How does an antibody take hold of a surface with so few large side chains? Our target is a polymer-forming cytoskeletal protein from Paenibacillaceae, possibly a single domain of it. The site combines glycine-rich loops, where the backbone lies bare, with strands carrying alanine, serine and a run of aspartates. A binder has to cover that sparse surface while accommodating its negative charge.

Here is the target: MNTIIINGQRITVSGNNVSIVGNCVMVDGQTVTSGLSGTVHVQFEGDLSSLRTDGNVTVHGNVHGNVDAGGSVTCEQVGQNVDAGGSVACNDVQGNVDAGGSVRCGNIQGNIDAGGSIRHQ

And here is the starting antibody Fv: VH: QVQLQQSGAELARPGASVKLSCKATGYTSTFYTIQWVKQRPGQGMEWIGAIFLGDGDARYTQKFKGKATLTADKSSSTAFMQLRSLASEDSAVYYCARLYVRRRRFVIDYWGQGTTLTVSS VL: QAVVTQESALTTSPGETVTLTCRSSTGAITTGDKLNWVQEKPDHLFTGLIGGIINRIPGVPARFSGSLIGDKAALTITGAQTEDEAIYFCALFYDGLWVFGGGTKLTVL

The two are predicted to dock like this:
Amino acid sequence: MNTIIINGQRITVSGNNVSIVGNCVMVDGQTVTSGLSGTVHVQFEGDLSSLRTDGNVTVHGNVHGNVDAGGSVTCEQVGQNVDAGGSVACNDVQGNVDAGGSVRCGNIQGNIDAGGSIRHQ
Amino acid sequence: QVQLQQSGAELARPGASVKLSCKATGYTSTFYTIQWVKQRPGQGMEWIGAIFLGDGDARYTQKFKGKATLTADKSSSTAFMQLRSLASEDSAVYYCARLYVRRRRFVIDYWGQGTTLTVSS
Amino acid sequence: QAVVTQESALTTSPGETVTLTCRSSTGAITTGDKLNWVQEKPDHLFTGLIGGIINRIPGVPARFSGSLIGDKAALTITGAQTEDEAIYFCALFYDGLWVFGGGTKLTVL
């Protein structure tokens, strides 16, 4: 069992793949909270395996798989790709970064395609 | 059902400015970019620039820097393009189109009906 | 910089299969490229068809398909219909910019 914090609410969960659809958050396909709006803040005890959302997300931590957002993404380290409809602000990304808006990251090992400005190491 | 509703035809004199609008309806998210494209009669499509509705971040081709200014009103889901110092070569149909990012793809799906601008002395 | 080249015109008949192509001056088009196919019908009616190399946009008829043929992207219409008479644009995202091809006028006789 793991602890996830979603917008300050602590929840015990048994997975590490986060999906946010509409106003609901699911972990490994099970709804764990709902009624959210705006940017969703996620903190997980450990690293997330993946993160998908149709909105904005801020992850206070790492994702060792992919991050896929309809809106903007803020995250620390990402082990695979980041796809965002908006802007991306991450530390290091081991895969590709595709953003509809701007990209501000540390080191990106893959390719960068952005509709806005690009700043990275 | 998503629609992009563009403002009506414009008639302007050389040296004037015009502000075109593109309103998204049937979609409550602002997690996409609006692309602006120019098409002159018998010519191809010329990309002008794009704006992310989520934060107003805008990008332009070099040719349209100083000519076009893109802005957005997130509360009304409306993007705007101002064209300044109008000349006869600015006479064209101007389109807006929606772009979103999905799994390493940039997808342009919905287009506005176009706004005809005529610049004549 | 980048130039995207398409056939200027093609003619087909109802029920036939027709393939439109899209070439980039920057090199071979691959599955990693950001490329779209867009249809323009009369009265400035634009519709996205393919968002990516192969990915049909939801609501687009199944007779439209995207692929790679050698170094080019391709749009194939299997069993063309009279309403498919239109101009088809290829758009490539390259170096932060969208580059449109000149468009292919498809006539269905």

I write H: for the heavy chain and L: for the light chain, and residues without a prefix belong to the target. Numbering runs sequentially along each chain, following no antibody scheme. Every structure and binding effect you will hear about is a computed estimate that experiments would still have to confirm.

At the outset, H:F31 and H:F52 lie over the glycine loops, H:F106 and L:F93 rest against D113, and L:K34 forms salt bridges with D98 and D113. Each round edits the best design so far, the incumbent, and is judged against it.

Round one combines H:R59K, H:F106H and L:G96V, and the modelled interaction gets weaker. In the incumbent, H:R59 lies along G115 and G116, H:F106 covers A99 and D113, and L:G96 just grazes A114. The variant has no reliable placement on the target, so we cannot read its contacts. Shorter reach, a more polar ring or crowding by the valine could each be responsible.

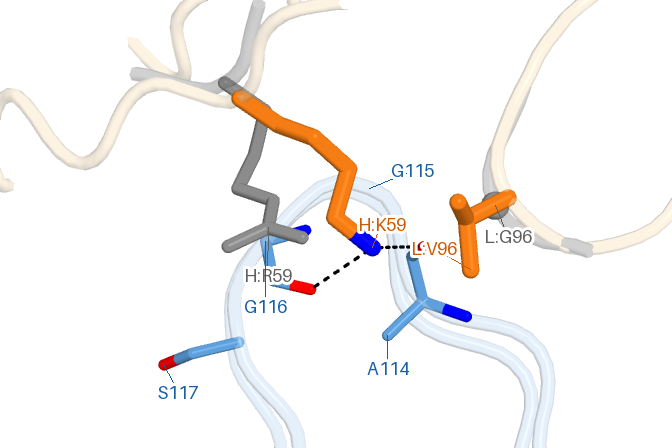
H:R59K and L:G96V near A114, G115, G116 and S117, with old side chains in gray, new ones in orange and target residues in blue. Throughout, dashed lines are the polar contacts of just the one model drawn; the text goes by what most predictions agree on, which may be fewer bonds.

In round two, H:D55N with H:V101T weakens the modelled interaction. H:D55 only brushes S87, while H:V101 sits against A84 and G85. Threonine keeps valine's shape but brings a hydroxyl to a small nonpolar contact, which may be costly. The pose is uncertain, though, and asparagine removes a charge at the same time, so the incumbent stays without our knowing the cause.

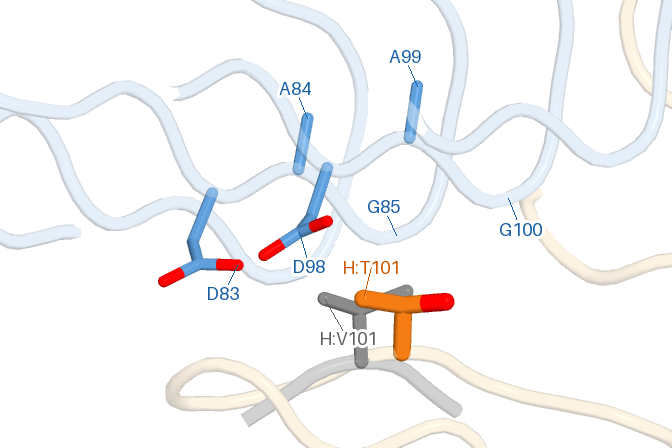
H:V101T beside D83, A84, G85, D98, A99 and G100.

Round three brings H:F31W, H:D57Q and H:R103K, and the modelled interaction comes out weaker. The original H:F31 spreads across D54 to N56, G70 and G71, and H:D57 hydrogen bonds to S102. H:R103 sits near the like-charged R52, a repulsion that lysine would not remove. With no trustworthy pose, we cannot apportion the loss among these edits.

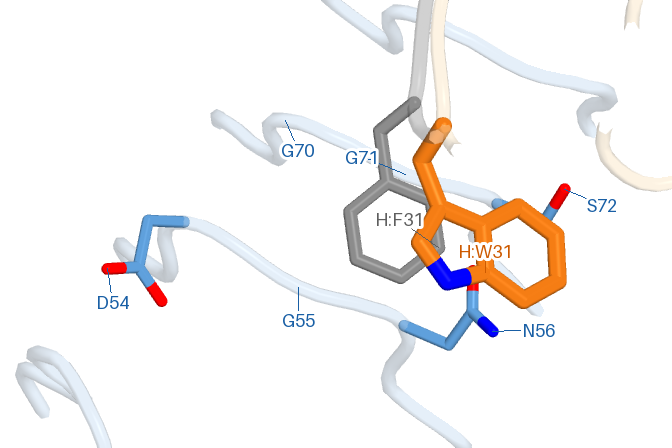
H:F31W, with the variant laid onto the earlier design's pose, near D54, G55, N56, G70, G71 and S72.

Round four makes a single edit, L:K34R, and the modelled interaction weakens. The lysine bridges D98 and D113. Arginine keeps the charge but spreads it over a broad, flat group at the end of a longer side chain. The variant cannot be placed with confidence, but I infer that geometry matters here as well as charge.

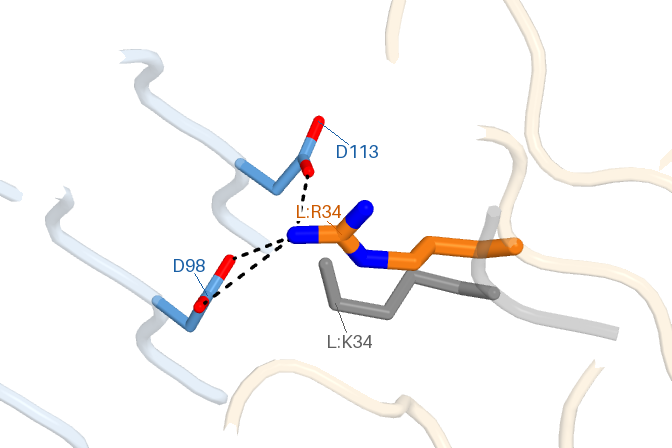
L:K34R next to D98 and D113.

With H:F106V in round five, we get a weaker modelled interaction. Phenylalanine lays a wide face against A99 and D113, and a short, branched valine probably cannot cover the same ground. That reading rests on the old contacts alone, since the new arrangement is unresolved.

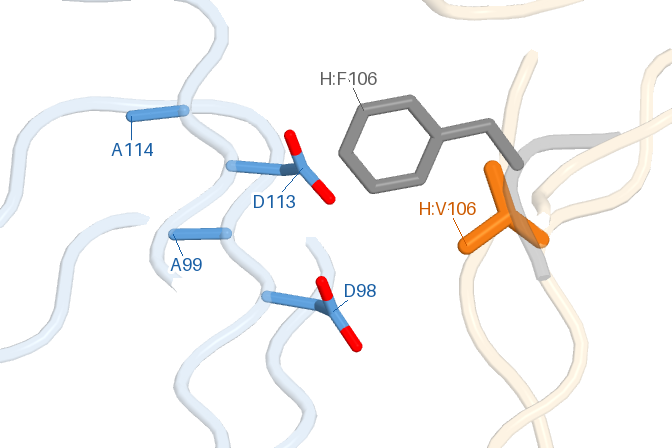
H:F106V near D98, A99, D113 and A114.

Round six pairs H:D57H with H:R104H, and the modelled interaction is weaker. H:D57 loses the carboxylate that bonds to S102. H:R104 bonds to D83 through its backbone, which histidine could also do, but a mostly neutral ring gives up positive charge beside an acidic strand. Either edit might matter, and no dependable pose emerges to tell us.

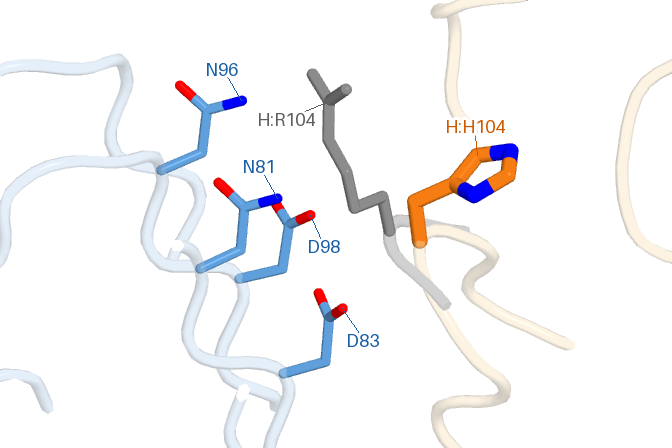
H:R104H near N81, D83, N96 and D98.

Round seven tries L:F93Y, which makes the modelled interaction weaker. The phenylalanine rests on D113, and tyrosine merely adds a hydroxyl that could, in principle, bond to an aspartate. Yet the variant settles into no convincing pose, and the contacts leave this loss unexplained.

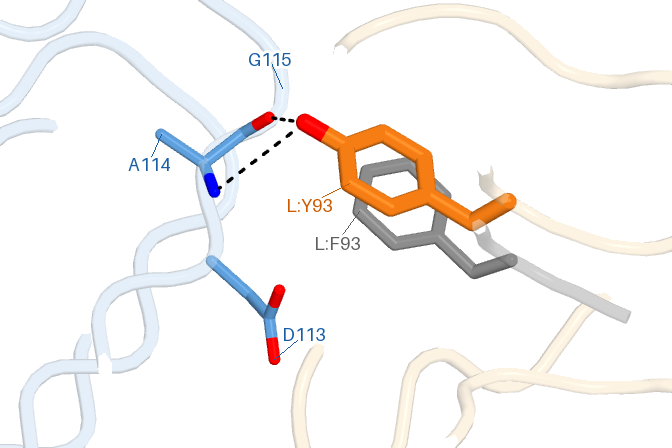
L:F93Y beside D113, A114 and G115.

In round eight, L:K34Y weakens the modelled interaction. A neutral tyrosine cannot reproduce the salt bridges to D98 and D113, though its actual placement is uncertain. Taken with the arginine result, this suggests that the position suits a slender side chain with a compact positive tip. Our incumbent is still the starting design.

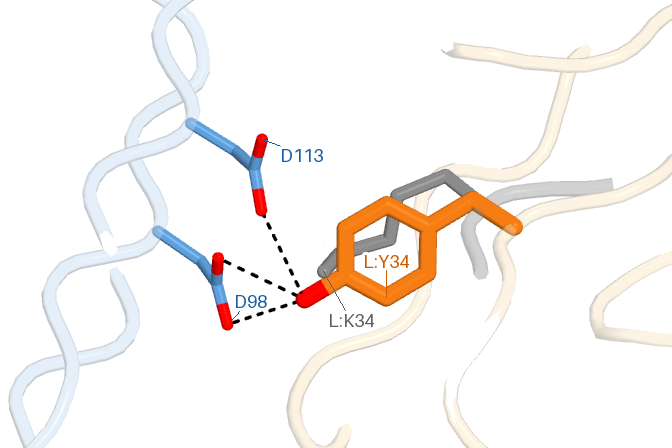
L:K34Y next to D98 and D113.

Round nine is H:F52L, and the modelled interaction gets stronger. Phenylalanine touches G85 and G86, whereas leucine keeps only G86. Notice that the gain comes with less contact, so the contacts alone do not account for it. Perhaps a smaller, more flexible nonpolar group sits more comfortably against a glycine loop. The leucine variant becomes the incumbent.

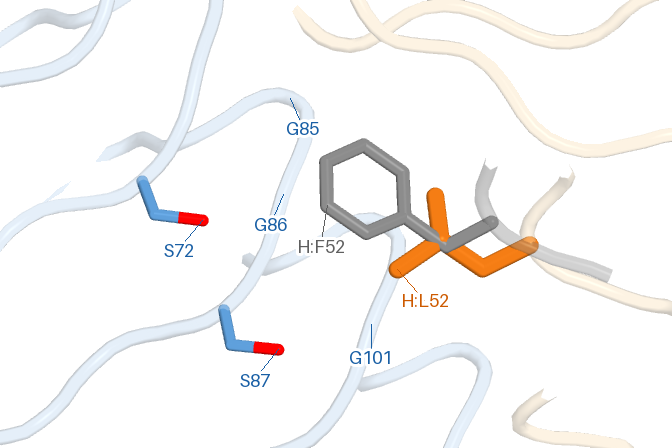
H:F52L among S72, G85, G86, S87 and G101.

Round ten joins H:D55E to L:F93R, and the modelled interaction strengthens. Where aspartate only skims S87, glutamate's extra methylene lets it reach a hydrogen bond. Arginine keeps the ring's contact with D113 and adds a salt bridge. Nearby, L:K34 loses some packing against D98, while H:F31 picks up G55. Both edits make chemical sense and both carry forward, but this round cannot divide the credit.

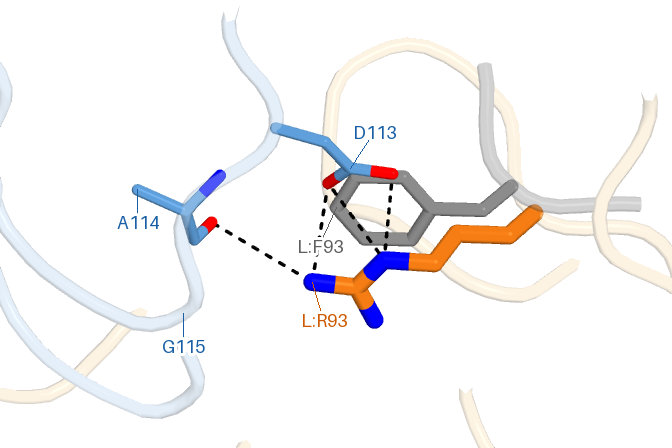
L:F93R beside D113, A114 and G115.

In round eleven, H:A58I gives a stronger modelled interaction. Alanine scarcely reaches G115, and isoleucine only brushes G115 and G116. The more telling changes are in its neighbours: H:E55 gains a hydrogen bond to S72, and H:D57 now meets G101 and bonds to the backbone of S102, although H:F31 lets go of G55. The branched side chain may help by positioning its own loop, CDR-H2. It joins the incumbent.

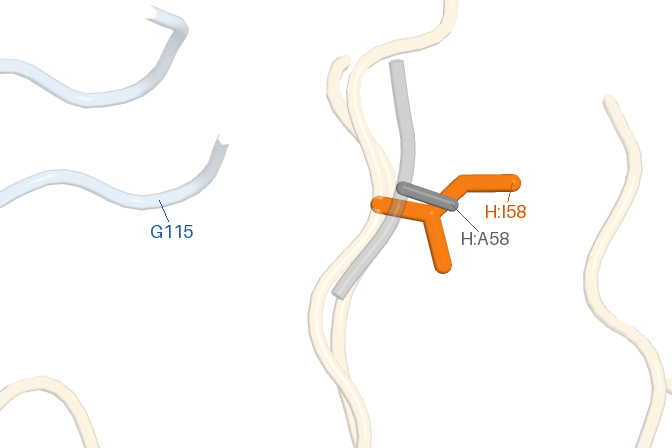
H:A58I near G115.

Round twelve tests H:F106W, and the modelled interaction is essentially unchanged. Tryptophan retains the contacts with D98, A99 and D113, extends to A114, and hydrogen bonds to D98, as its indole NH allows. H:R59 and L:R93 gain bonds to the target backbone, and H:R103 gains a salt bridge to D68. But packing is lost between H:R59 and G115, H:V101 and G85, and H:R102 and D68. The gains and losses may cancel, and the incumbent keeps phenylalanine.

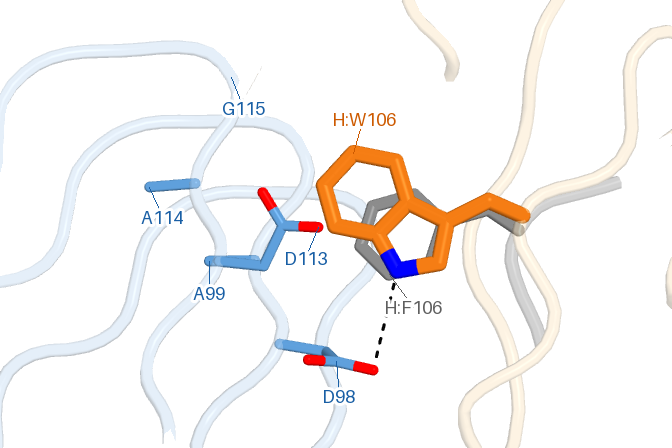
H:F106W against D98, A99, D113, A114 and G115.

For round thirteen, H:S29Y leaves the modelled interaction about where it was. Neither serine nor tyrosine makes lasting contact with the target, so the ring apparently has nothing to work on. Elsewhere, H:E55 bonds to the backbone of S87 and H:R103 pairs with D68, without a net benefit. Serine stays.

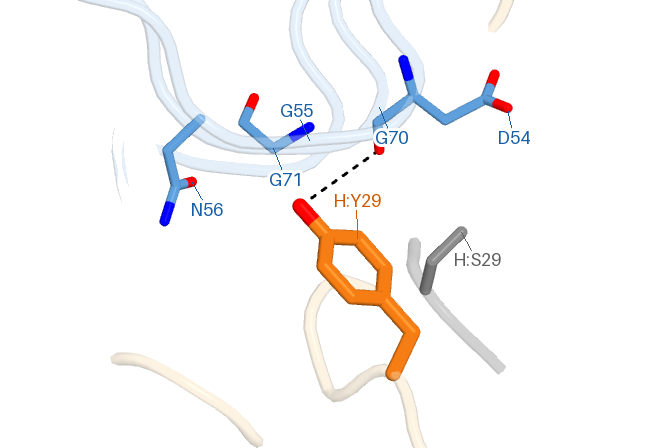
H:S29Y with D54, G55, N56, G70 and G71.

Round fourteen applies the reversion L:R93F, and the modelled interaction holds steady. The ring still rests on D113, but the salt bridge goes, as do those from H:R102 to D54 and D68. In exchange, L:K34 presses against D113, and H:E55 and H:R59 bond to the target backbone. So the arginine looks dispensable here. That points toward H:D55E as the source of round ten's gain, though H:I58 has since changed the background. The incumbent retains arginine.

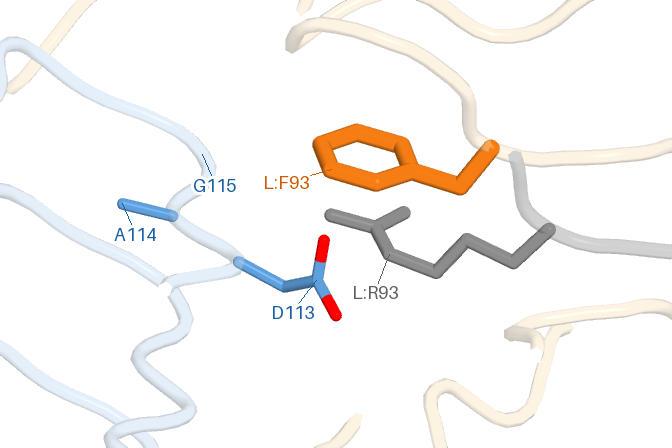
L:R93F beside D113, A114 and G115.

Round fifteen combines H:F31Y, H:T33L and H:F106W, and the modelled interaction grows stronger. H:F31 has been touching N56 and G71. Tyrosine hydrogen bonds to N56, makes a backbone-to-backbone bond with G70, and lies across G71, G85 and G86. H:L33 covers G100 as threonine does, with a wholly nonpolar side chain, and H:L52 now reaches G100 too. Tryptophan again bonds to D98 and extends to A114, with the same packing losses as before.

Because tryptophan alone makes no difference, the gain probably involves H:Y31, H:L33 or their cooperation with it. We cannot single one out, and all three enter the incumbent.

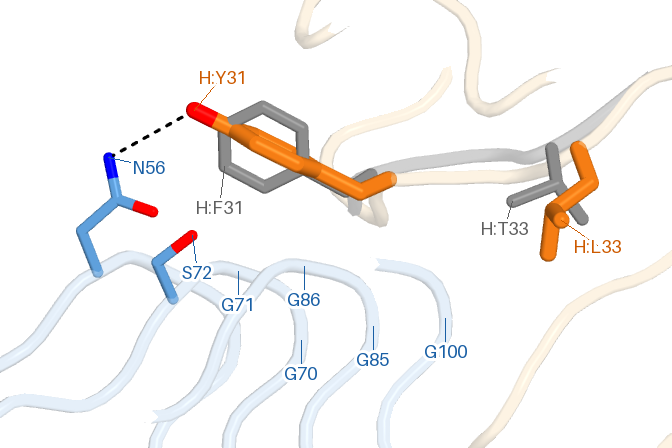
H:F31Y and H:T33L near N56, G70, G71, S72, G85, G86 and G100.

In round sixteen, H:L53M produces no appreciable change in the modelled interaction. This is a swap between nonpolar residues, neither of which stays in contact with the target. H:R59 gains a backbone bond with G115 while H:Y31 loses its own with G70, seemingly an even trade. Leucine remains.

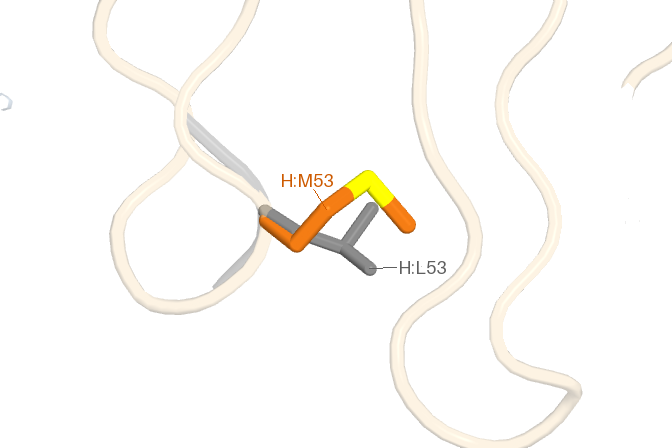
H:L53M, with no target residue close enough to be drawn.

Round seventeen is H:L52R, and the modelled interaction gets much weaker. Leucine covers G86 and G100, while arginine touches G86 and G101 and finds no salt bridge. Despite some new packing by H:Y31, H:L33 and H:V101, H:Y31 loses G86 and its backbone bond with G70, and H:E55 loses S72. I infer that a long, charged side chain is poorly accommodated over these glycines and disturbs its neighbours. The edit is dropped.

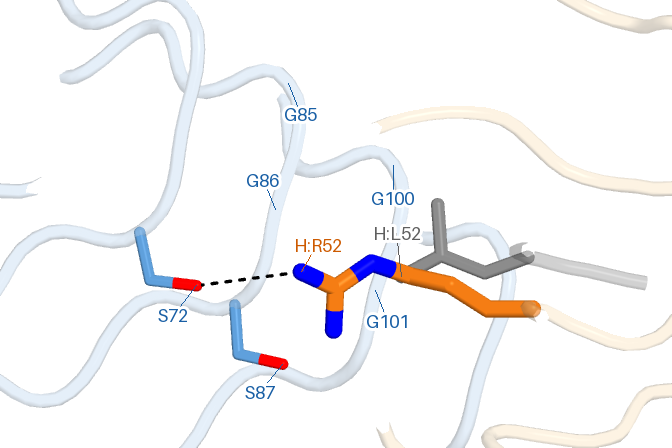
H:L52R among S72, G85, G86, S87, G100 and G101.

The best design overall is therefore the one from round fifteen, carrying H:F31Y, H:T33L, H:F52L, H:D55E, H:A58I, H:F106W and L:F93R. Its modelled interaction is far stronger than the starting design's, and its interface is predicted with confidence.

Here is its sequence: VH: QVQLQQSGAELARPGASVKLSCKATGYTSTYYLIQWVKQRPGQGMEWIGAILLGEGDIRYTQKFKGKATLTADKSSSTAFMQLRSLASEDSAVYYCARLYVRRRRWVIDYWGQGTTLTVSS VL: QAVVTQESALTTSPGETVTLTCRSSTGAITTGDKLNWVQEKPDHLFTGLIGGIINRIPGVPARFSGSLIGDKAALTITGAQTEDEAIYFCALRYDGLWVFGGGTKLTVL

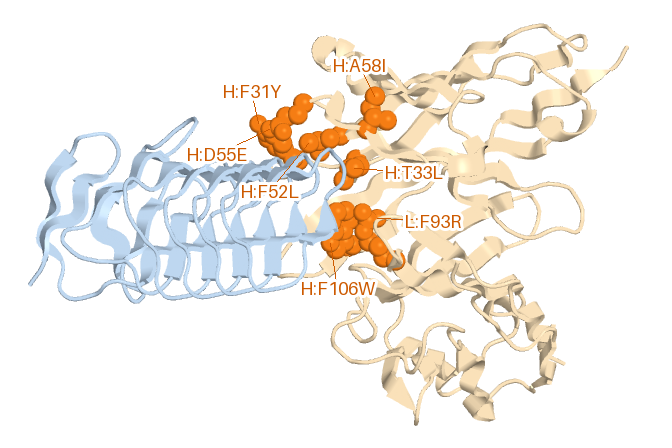
The whole final complex, with the target in pale blue, the binder in pale orange and side chains that differ from the start as orange spheres.

So what does this target want? Over the glycine loops, the predictions favor uncharged side chains that fit closely. The clearest case is H:L52, where leucine beats the bulkier phenylalanine and the charged arginine. H:Y31 and H:L33 are supported as part of a combination, and H:V101 covers A84. Along the serine edge, the favored design uses hydrogen bond acceptors with enough reach, H:E55 for S72 and S87 and H:D57 for S102, with H:I58 apparently supporting their loop.

Facing the aspartates, the predictions favor well-placed positive charge: lysine specifically at L:34 for D98 and D113, with H:R102 and H:R103 pairing with D68, H:R102 also reaching D54, and H:R104 against D83. H:106 suits a large aromatic, either phenylalanine or tryptophan, and L:93 accepts arginine or phenylalanine.

They argue against arginine at H:52 and, less certainly, against valine at H:106, tyrosine at L:93 and either replacement tried for L:K34. Expect little from the outlying H:29 and H:53, and judge any new hydrogen bond or salt bridge together with what its neighbours give up.